Antibody variants against a Picosynechococcus DUF2470 protein

The antibody Fv covered two neighboring stretches of loop and strand on a DUF2470 domain-containing protein from an unclassified Picosynechococcus. One stretch carried histidine, arginine and glutamate, and the other was rich in threonine.

Target sequence: MSEIITSAVSDRICNHMNKDHGDAVLLYAKHFGQCHRAEAAKMLSLDETGMALEVTDTTGTEAVRIPFPKTLANAKEAHTVLVEMMQAAQGNPT

Starting design: VH: QITLKESGPTLVKPTQTLTLTCTVSGFSLTKNSVHWIRQPPGKALEWLGVILHKDMKFYNAAFMSRLTITKDNSKNQVVLTMNNMDPVDTATYYCARISREPPVLDYWGQGTLVTVSS VL: DIQMTQSPSSLSASVGDRVTITCKASQDIKKFLAWYQQKPGKAPKLLIYDASNRFTGVPDRFSGSGYGTDFTFTISSLQPEDIATYFCQQSTKTPYTFGQGTKLEIK

A model of the two together, with the target as the first chain:
Amino acid sequence: MSEIITSAVSDRICNHMNKDHGDAVLLYAKHFGQCHRAEAAKMLSLDETGMALEVTDTTGTEAVRIPFPKTLANAKEAHTVLVEMMQAAQGNPT
Amino acid sequence: QITLKESGPTLVKPTQTLTLTCTVSGFSLTKNSVHWIRQPPGKALEWLGVILHKDMKFYNAAFMSRLTITKDNSKNQVVLTMNNMDPVDTATYYCARISREPPVLDYWGQGTLVTVSS
Amino acid sequence: DIQMTQSPSSLSASVGDRVTITCKASQDIKKFLAWYQQKPGKAPKLLIYDASNRFTGVPDRFSGSGYGTDFTFTISSLQPEDIATYFCQQSTKTPYTFGQGTKLEIK
């Protein structure tokens, strides 16, 4: 059974993405966040409507909000949407 | 008045370690990033790396194994260390600031020529 | 790494001439290209950023254009003080890379 997106669920997802999928997090920043010169990114949190990233380029670090294409119902849907967003960014670079 | 100035040895022997200091004035290293760039005589500029205001660093992979950039915010100093110098490393070494908006290399030091004698 | 190729390597022109220098990137760098002037024994001086924006204090005769991979730098009416080497530089992705330069001489 999939849970609603609590702060604990958010932390778990962010830790996993930052540990194992740092390249995907950077891609979200560059493609959806328009951070074209980003060198690194970290997922800080997410909720039903989007994710907050910490984005670093050669000038410094700033927070960036990336909305999801839909309001998420639960953690399973967050996983699905994150995979879909990664695939969209890889197949259609901007 | 914003200034950057490189200082250190002008002559280094092959295999020795180069240490250069960039002393900055007119801006804070707690709010600004500093880049190191070099120019071999008669050749294109080569970007070496950057240290950010929060101490994060990005290095050019070609130099990464022997390059270290550090800083001391209270002394207004950024330090370049490059190990195992070779005659091909002979160049003028610059430090430069990147502004935040627009994000450009707007102020450069005068440069210091480092010769690696064979 | 993103390679920057300038053309020509050198050129000679008369005062009052229009001078054009091109820069080609090995991959899409969008607008994130700068042009620098470097006089002998001096550090580079920023002239143009984001392909087309003049930096503060830069005379109107200097301009730039382009997007993606092909960029152009123009001096609309060459002046004696414009003797220098001119470089392009991409700032899309580290390592930042520079063109090999164009040495401009006045006849």

All structures and binding effects described here were predicted by computation, not measured. Antibody residues carry H: or L: for the heavy or light chain, and target residues have no prefix. Numbering is sequential along each chain. Each variant was compared with the working design, the best up to that point.

The first design combined H:S33N and L:T92E. H:S33 had hydrogen-bonded to the T58 backbone, while L:T92 had only grazed H36, R37 and E39. With both introduced, the prediction was impaired binding, and the starting design was kept. No reliable pose emerged, so disruption of the serine's bond remained a conjecture.

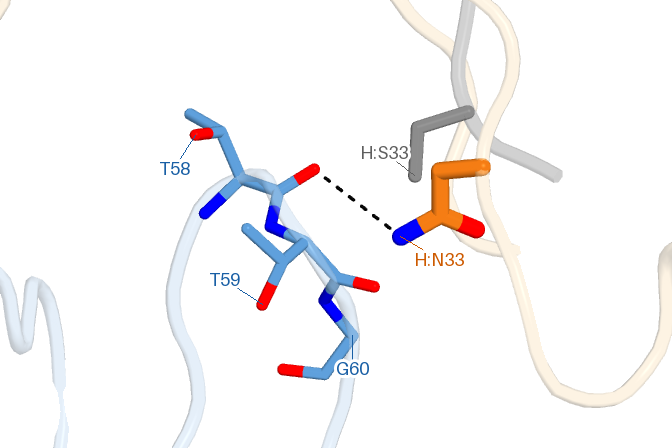
H:S33N is shown near T58, T59 and G60, with the old side chain gray, the new one orange and target residues blue. Dashes in these pictures mark polar contacts in a single prediction; only those that persist from model to model count as bonds in the text.

L:K30Y and L:F32Y replaced two CDR-L1 residues that lay against H36, the phenylalanine also meeting R37. Predicted binding improved, and this became the working design. L:Y30 rested on H36 and L:Y32 on R37. R37 gained hydrogen bonds involving L:S91 (through backbone) and L:Y96, while H:R100 lost its bond to T59. An aromatic ring may have suited H36 better than lysine did.

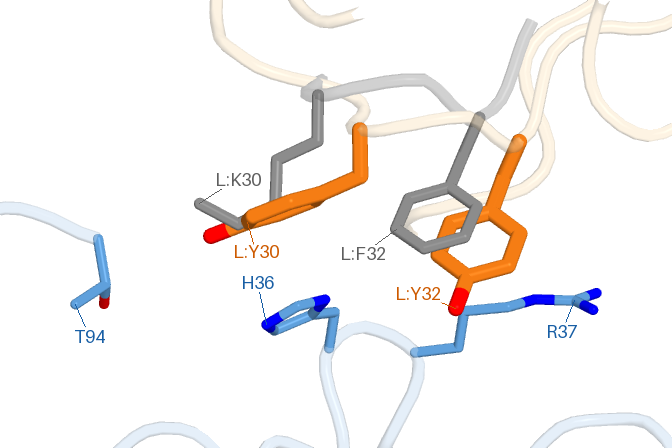
L:K30Y and L:F32Y are shown with target residues H36, R37 and T94.

In CDR-L3, L:S91R and L:Y96D altered both of those hydrogen-bond partners of R37, of which the tyrosine also contacted T58. The pair likely left modelled complex formation unaffected and was not retained. L:R91 kept the backbone bond and bonded to T58, but brought positive charge close to R37. L:D96 made no stable contact, and H:S33 lost its bond to T58. Gains and losses may have cancelled.

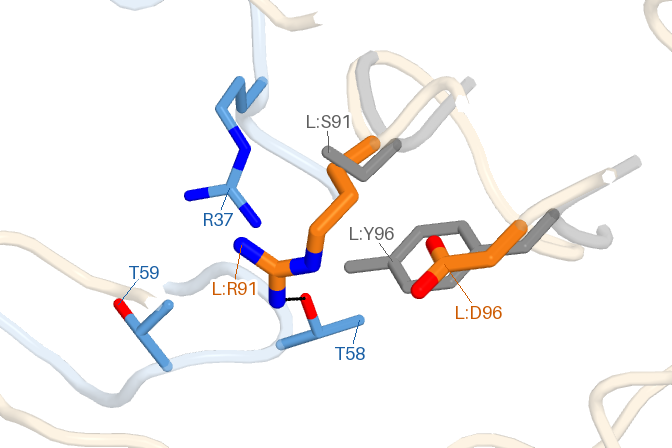
L:S91R and L:Y96D are shown with R37, T58 and T59.

H:L52Y changed a leucine that sat against T58, and H:R100N an arginine then lacking a persistent contact. The result read as a large loss in predicted binding, and both were dropped. The complex could not be modelled with confidence, although crowding of T58 by the bulkier tyrosine was one possible cause.

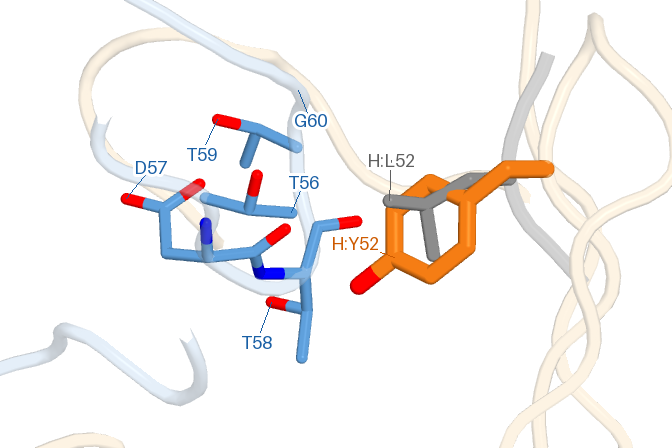
H:L52Y is laid onto the earlier design's pose beside target residues T56 through G60.

The H:P103F mutant replaced a CDR-H3 proline that touched T59. Its computed binding was enhanced, and the substitution was carried forward. The phenylalanine spanned R37, D57 and T59, probably helping by bridging both stretches of the site. H:R100 gained contact with T59 and a salt bridge to E62, and L:Y32 reached H36, although R37 lost its bonds with L:S91 and L:Y96.

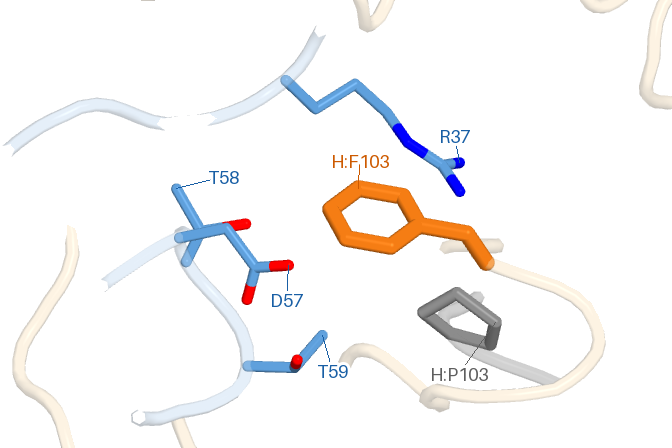
H:P103F is shown with R37, D57, T58 and T59.

H:F103T exchanged that bridging ring, and L:T94Y replaced a threonine that held E39 through packing and two hydrogen bonds. When both were introduced, the prediction was severe impairment, and neither was kept. No dependable pose was obtained. Lost ring surface, excess bulk beside E39, or both could have been responsible.

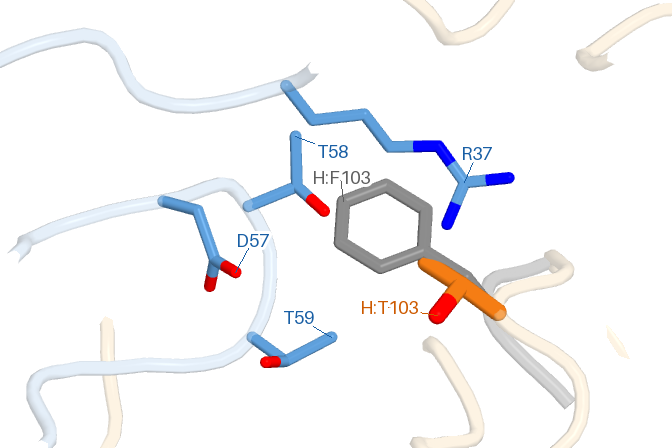
H:F103T is shown with R37, D57, T58 and T59.

H:S99Y altered a serine at the edge of T59, and L:Y32S a tyrosine lying against H36 and R37. Predicted binding afterward was sharply reduced, so the working design stood. H:Y99 found no lasting partner, L:S32 hydrogen-bonded to R37, and L:D50 gained a salt bridge to R37. These polar contacts may have been poor replacements for aromatic packing, though H:Y99 could also have contributed.

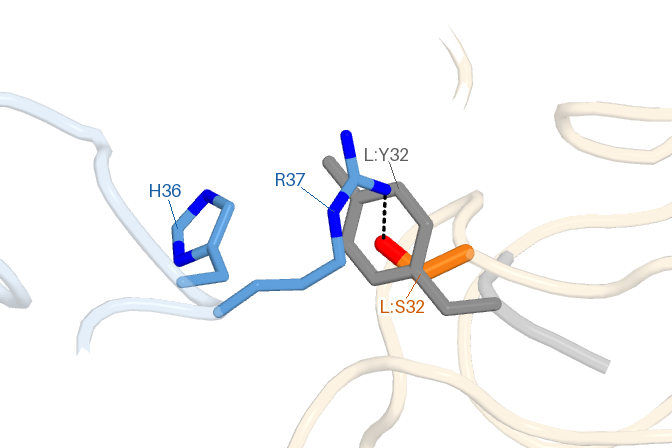
L:Y32S is shown with H36 and R37.

H:R100N was next paired with L:K93R. The arginine now packed and hydrogen-bonded with T59 and formed a salt bridge with E62, whereas the lysine only brushed E39. The pair likely disfavored the modelled complex and was set aside. H:N100 retained only the packing, and L:R93 scarcely reached K30 and E39, suggesting a cost from the lost polar contacts.

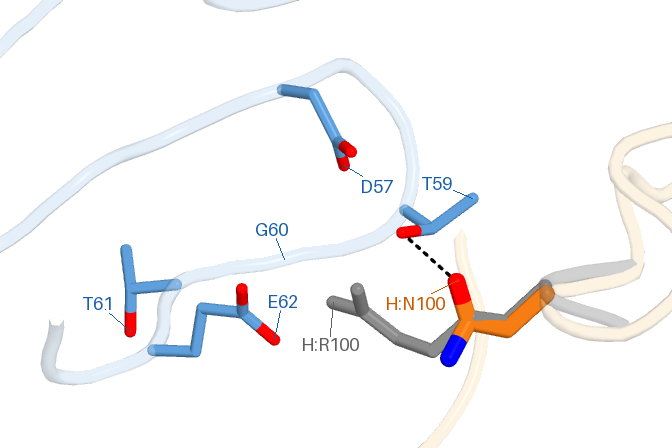
H:R100N is shown with D57, T59, G60, T61 and E62.

H:I98T replaced an isoleucine resting on T59, and L:T92E a threonine marginally touching H36, R37 and E39. Together they amounted to a predicted loss and were discarded. H:T98 still met T59 and L:E92 formed a salt bridge with K30, but H:H35 lost contact with T58. Looser packing around the threonine loop may have outweighed the new charge pair.

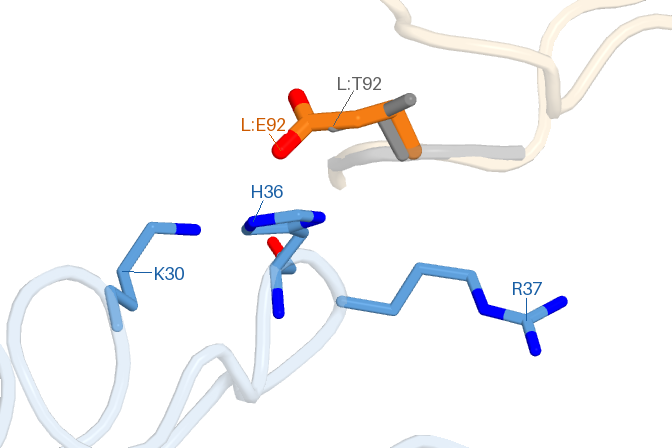
L:T92E is shown with target residues K30, H36 and R37.

Another mutant carried H:M56K, at a methionine lying on T56, and L:K93N, at the lysine skirting E39. Computed binding was enhanced, making this the working design. H:K56 only grazed A40, while L:N93 hydrogen-bonded to K30. A neutral amide plausibly suited that target lysine, and H:K56 may have complemented nearby acidic residues, but the two effects were not separated.

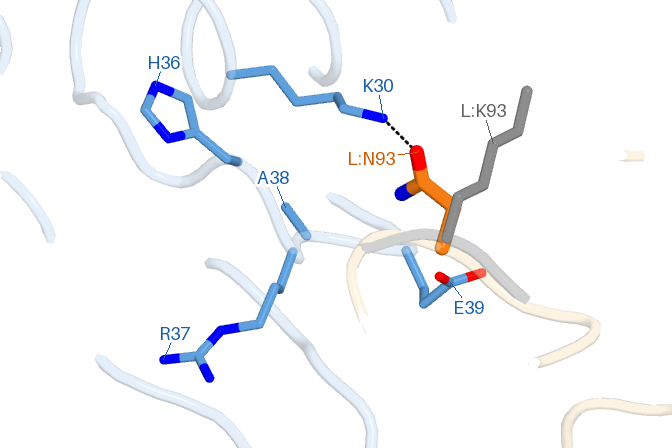
L:K93N is shown with target residues K30, H36, R37, A38 and E39.

L:Y96R replaced a tyrosine hydrogen-bonded to T58. With this substitution alone, the prediction was strongly impaired binding, and the tyrosine stayed. The arginine also bonded to T58, and H:K56 gained contact with T56, so the contacts did not explain the loss. An uncompensated positive charge within the interface may have been costly.

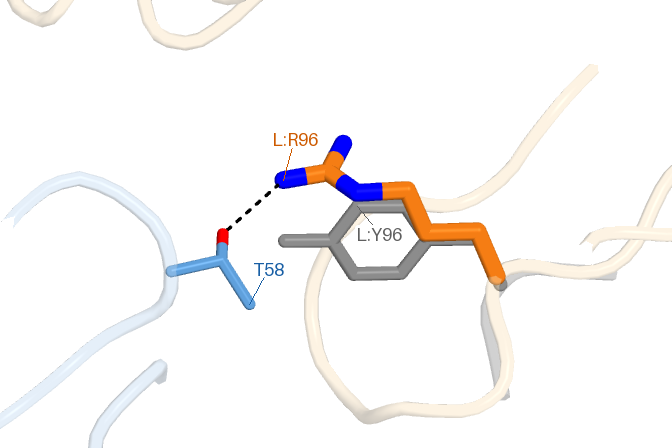
L:Y96R is shown with T58.

H:F103E and L:N93R changed the ring covering R37 and T59 and the amide bonded to K30. Binding after these substitutions was predicted to fall, and neither was adopted. H:E103 kept the packing, added hydrogen bonds and formed a salt bridge with R37, but lay near the acidic D57. L:R93 similarly approached the basic K30. Repulsion at either site could have offset the added bonds.

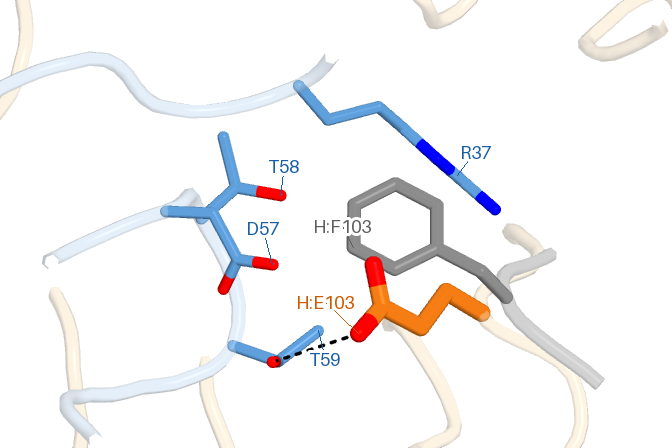
H:F103E is shown with R37, D57, T58 and T59.

L:Y32F and L:N93K restored two starting residues, replacing the tyrosine on H36 and R37 and the asparagine bonded to K30. Modelled complex formation appeared essentially unaffected, and the working design was retained. L:F32 kept both contacts, whereas L:K93 lost the bond and merely brushed E39. The bond to K30 therefore seemed to contribute little.

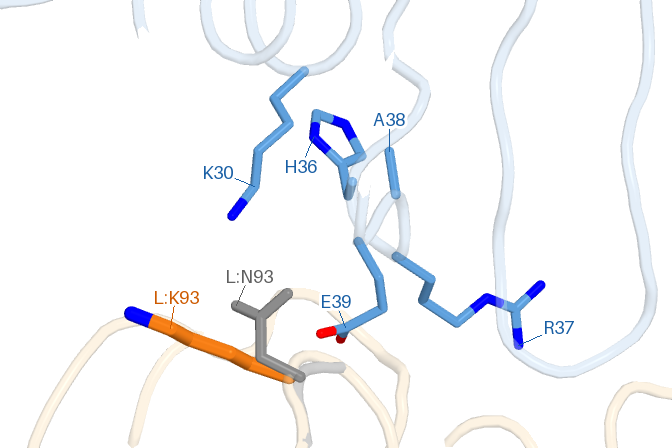
L:N93K is shown with target residues K30, H36, R37, A38 and E39.

H:F103W enlarged the ring that lay over R37 and T59. It registered as a loss for predicted binding, and phenylalanine was kept. Tryptophan contacted R37, D57 and T59 and hydrogen-bonded to T58, and L:S91 bonded to R37 again, but H:V50 lost contact with T58. Despite its added contacts, the larger ring may have disturbed the fit around T58.

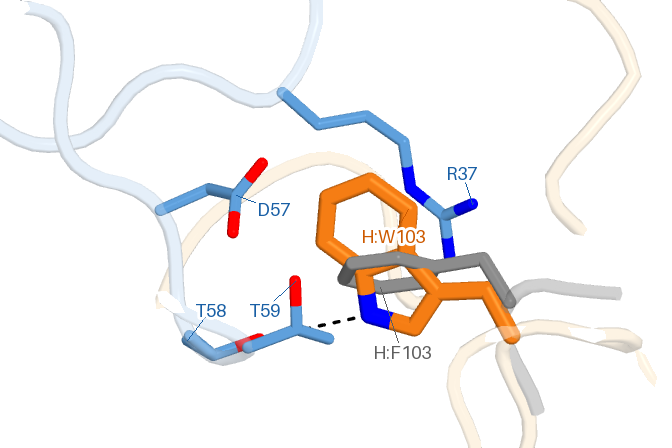
H:F103W is shown with R37, D57, T58 and T59.

The single mutant L:Y32F removed the hydroxyl from the ring against H36 and R37. Computed binding was preserved, and the working design did not change. Both contacts persisted, L:Y30 gained a hydrogen bond to H36, and L:Y96 settled against T58. The hydroxyl appeared dispensable, which indirectly pointed to L:K30Y as the source of the earlier CDR-L1 gain.

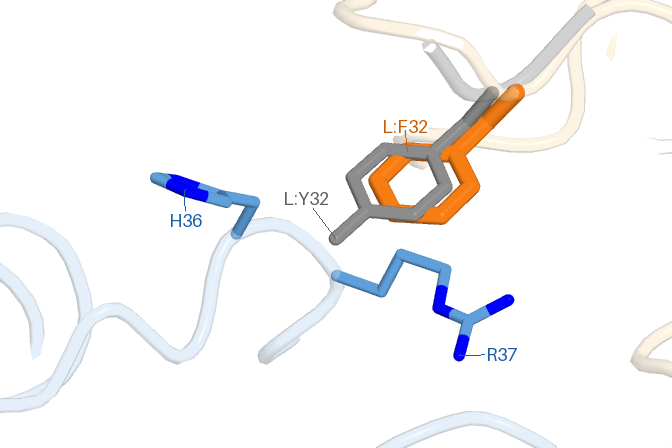
L:Y32F is shown with H36 and R37.

L:N93S and L:T94V altered the side chains hydrogen-bonded to K30 and E39, respectively. With both introduced, the prediction was little change, and they were not carried forward. Both side-chain bonds disappeared, but L:V94 kept the packing and backbone bond with E39, and H:K56 met T56. Valine resembles threonine in shape, which may have mattered more here than the hydroxyl.

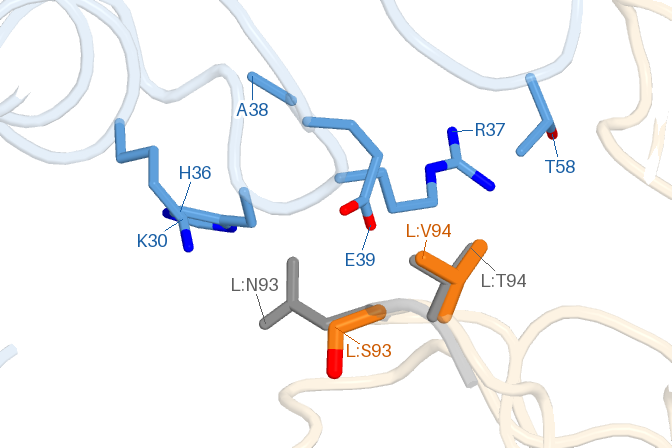
L:N93S and L:T94V are shown with target residues K30, H36, R37, A38, E39 and T58.

In CDR-H2, H:H53P replaced a histidine that grazed T59 and G60, and H:K54N a lysine without a stable partner. Predicted binding improved, and both were adopted. H:P53 and H:N54 only skimmed T59 and T61, respectively, while L:Y96 gained packing against T58. Direct contacts explained little, although proline and asparagine may have stabilized a suitable turn.

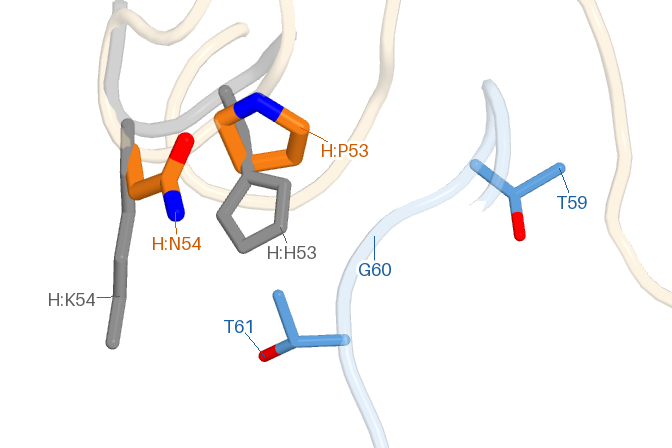
H:H53P and H:K54N are shown with T59, G60 and T61.

That design was the best overall, with a confidently modelled interface and far better predicted binding than the start. It carried H:H53P, H:K54N, H:M56K, H:P103F, L:K30Y, L:F32Y and L:K93N.

Final design: VH: QITLKESGPTLVKPTQTLTLTCTVSGFSLTKNSVHWIRQPPGKALEWLGVILPNDKKFYNAAFMSRLTITKDNSKNQVVLTMNNMDPVDTATYYCARISREPFVLDYWGQGTLVTVSS VL: DIQMTQSPSSLSASVGDRVTITCKASQDIYKYLAWYQQKPGKAPKLLIYDASNRFTGVPDRFSGSGYGTDFTFTISSLQPEDIATYFCQQSTNTPYTFGQGTKLEIK

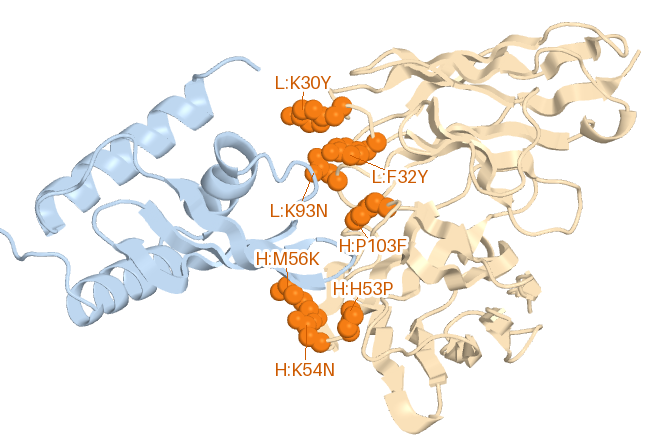
The whole final complex is shown with the target pale blue, the antibody pale orange and side chains differing from the start as orange spheres.

Overall, the predictions favored aromatic packing on H36 and R37 and a close fit around T58 and T59. The clearest preference was for phenylalanine at H:103, across R37, D57 and T59. Tyrosine at L:30 and either tyrosine or phenylalanine at L:32 covered the H36 side. H:S33 and L:Y96 hydrogen-bonded to T58, which H:H35, H:V50 and H:L52 enclosed, while hydrophobic H:I98 and the long, polar H:R100 held T59. E39 was met by H:F58 and a small branched residue at L:94. At the margin, H:P53, H:N54 and H:K56 were favored within paired substitutions, and L:93 tolerated asparagine, serine or lysine.

The predictions argued directly against arginine at L:96 and tryptophan at H:103. Less certainly, because the substitutions came in pairs, they disfavored tyrosine at H:52, H:99 or L:94, glutamate at L:92, arginine at L:93, asparagine at H:33, and smaller polar residues at H:98, H:100, H:103 or L:32. Extra hydrogen bonds and salt bridges did not improve predicted binding when they came with lost packing or neighboring like charges.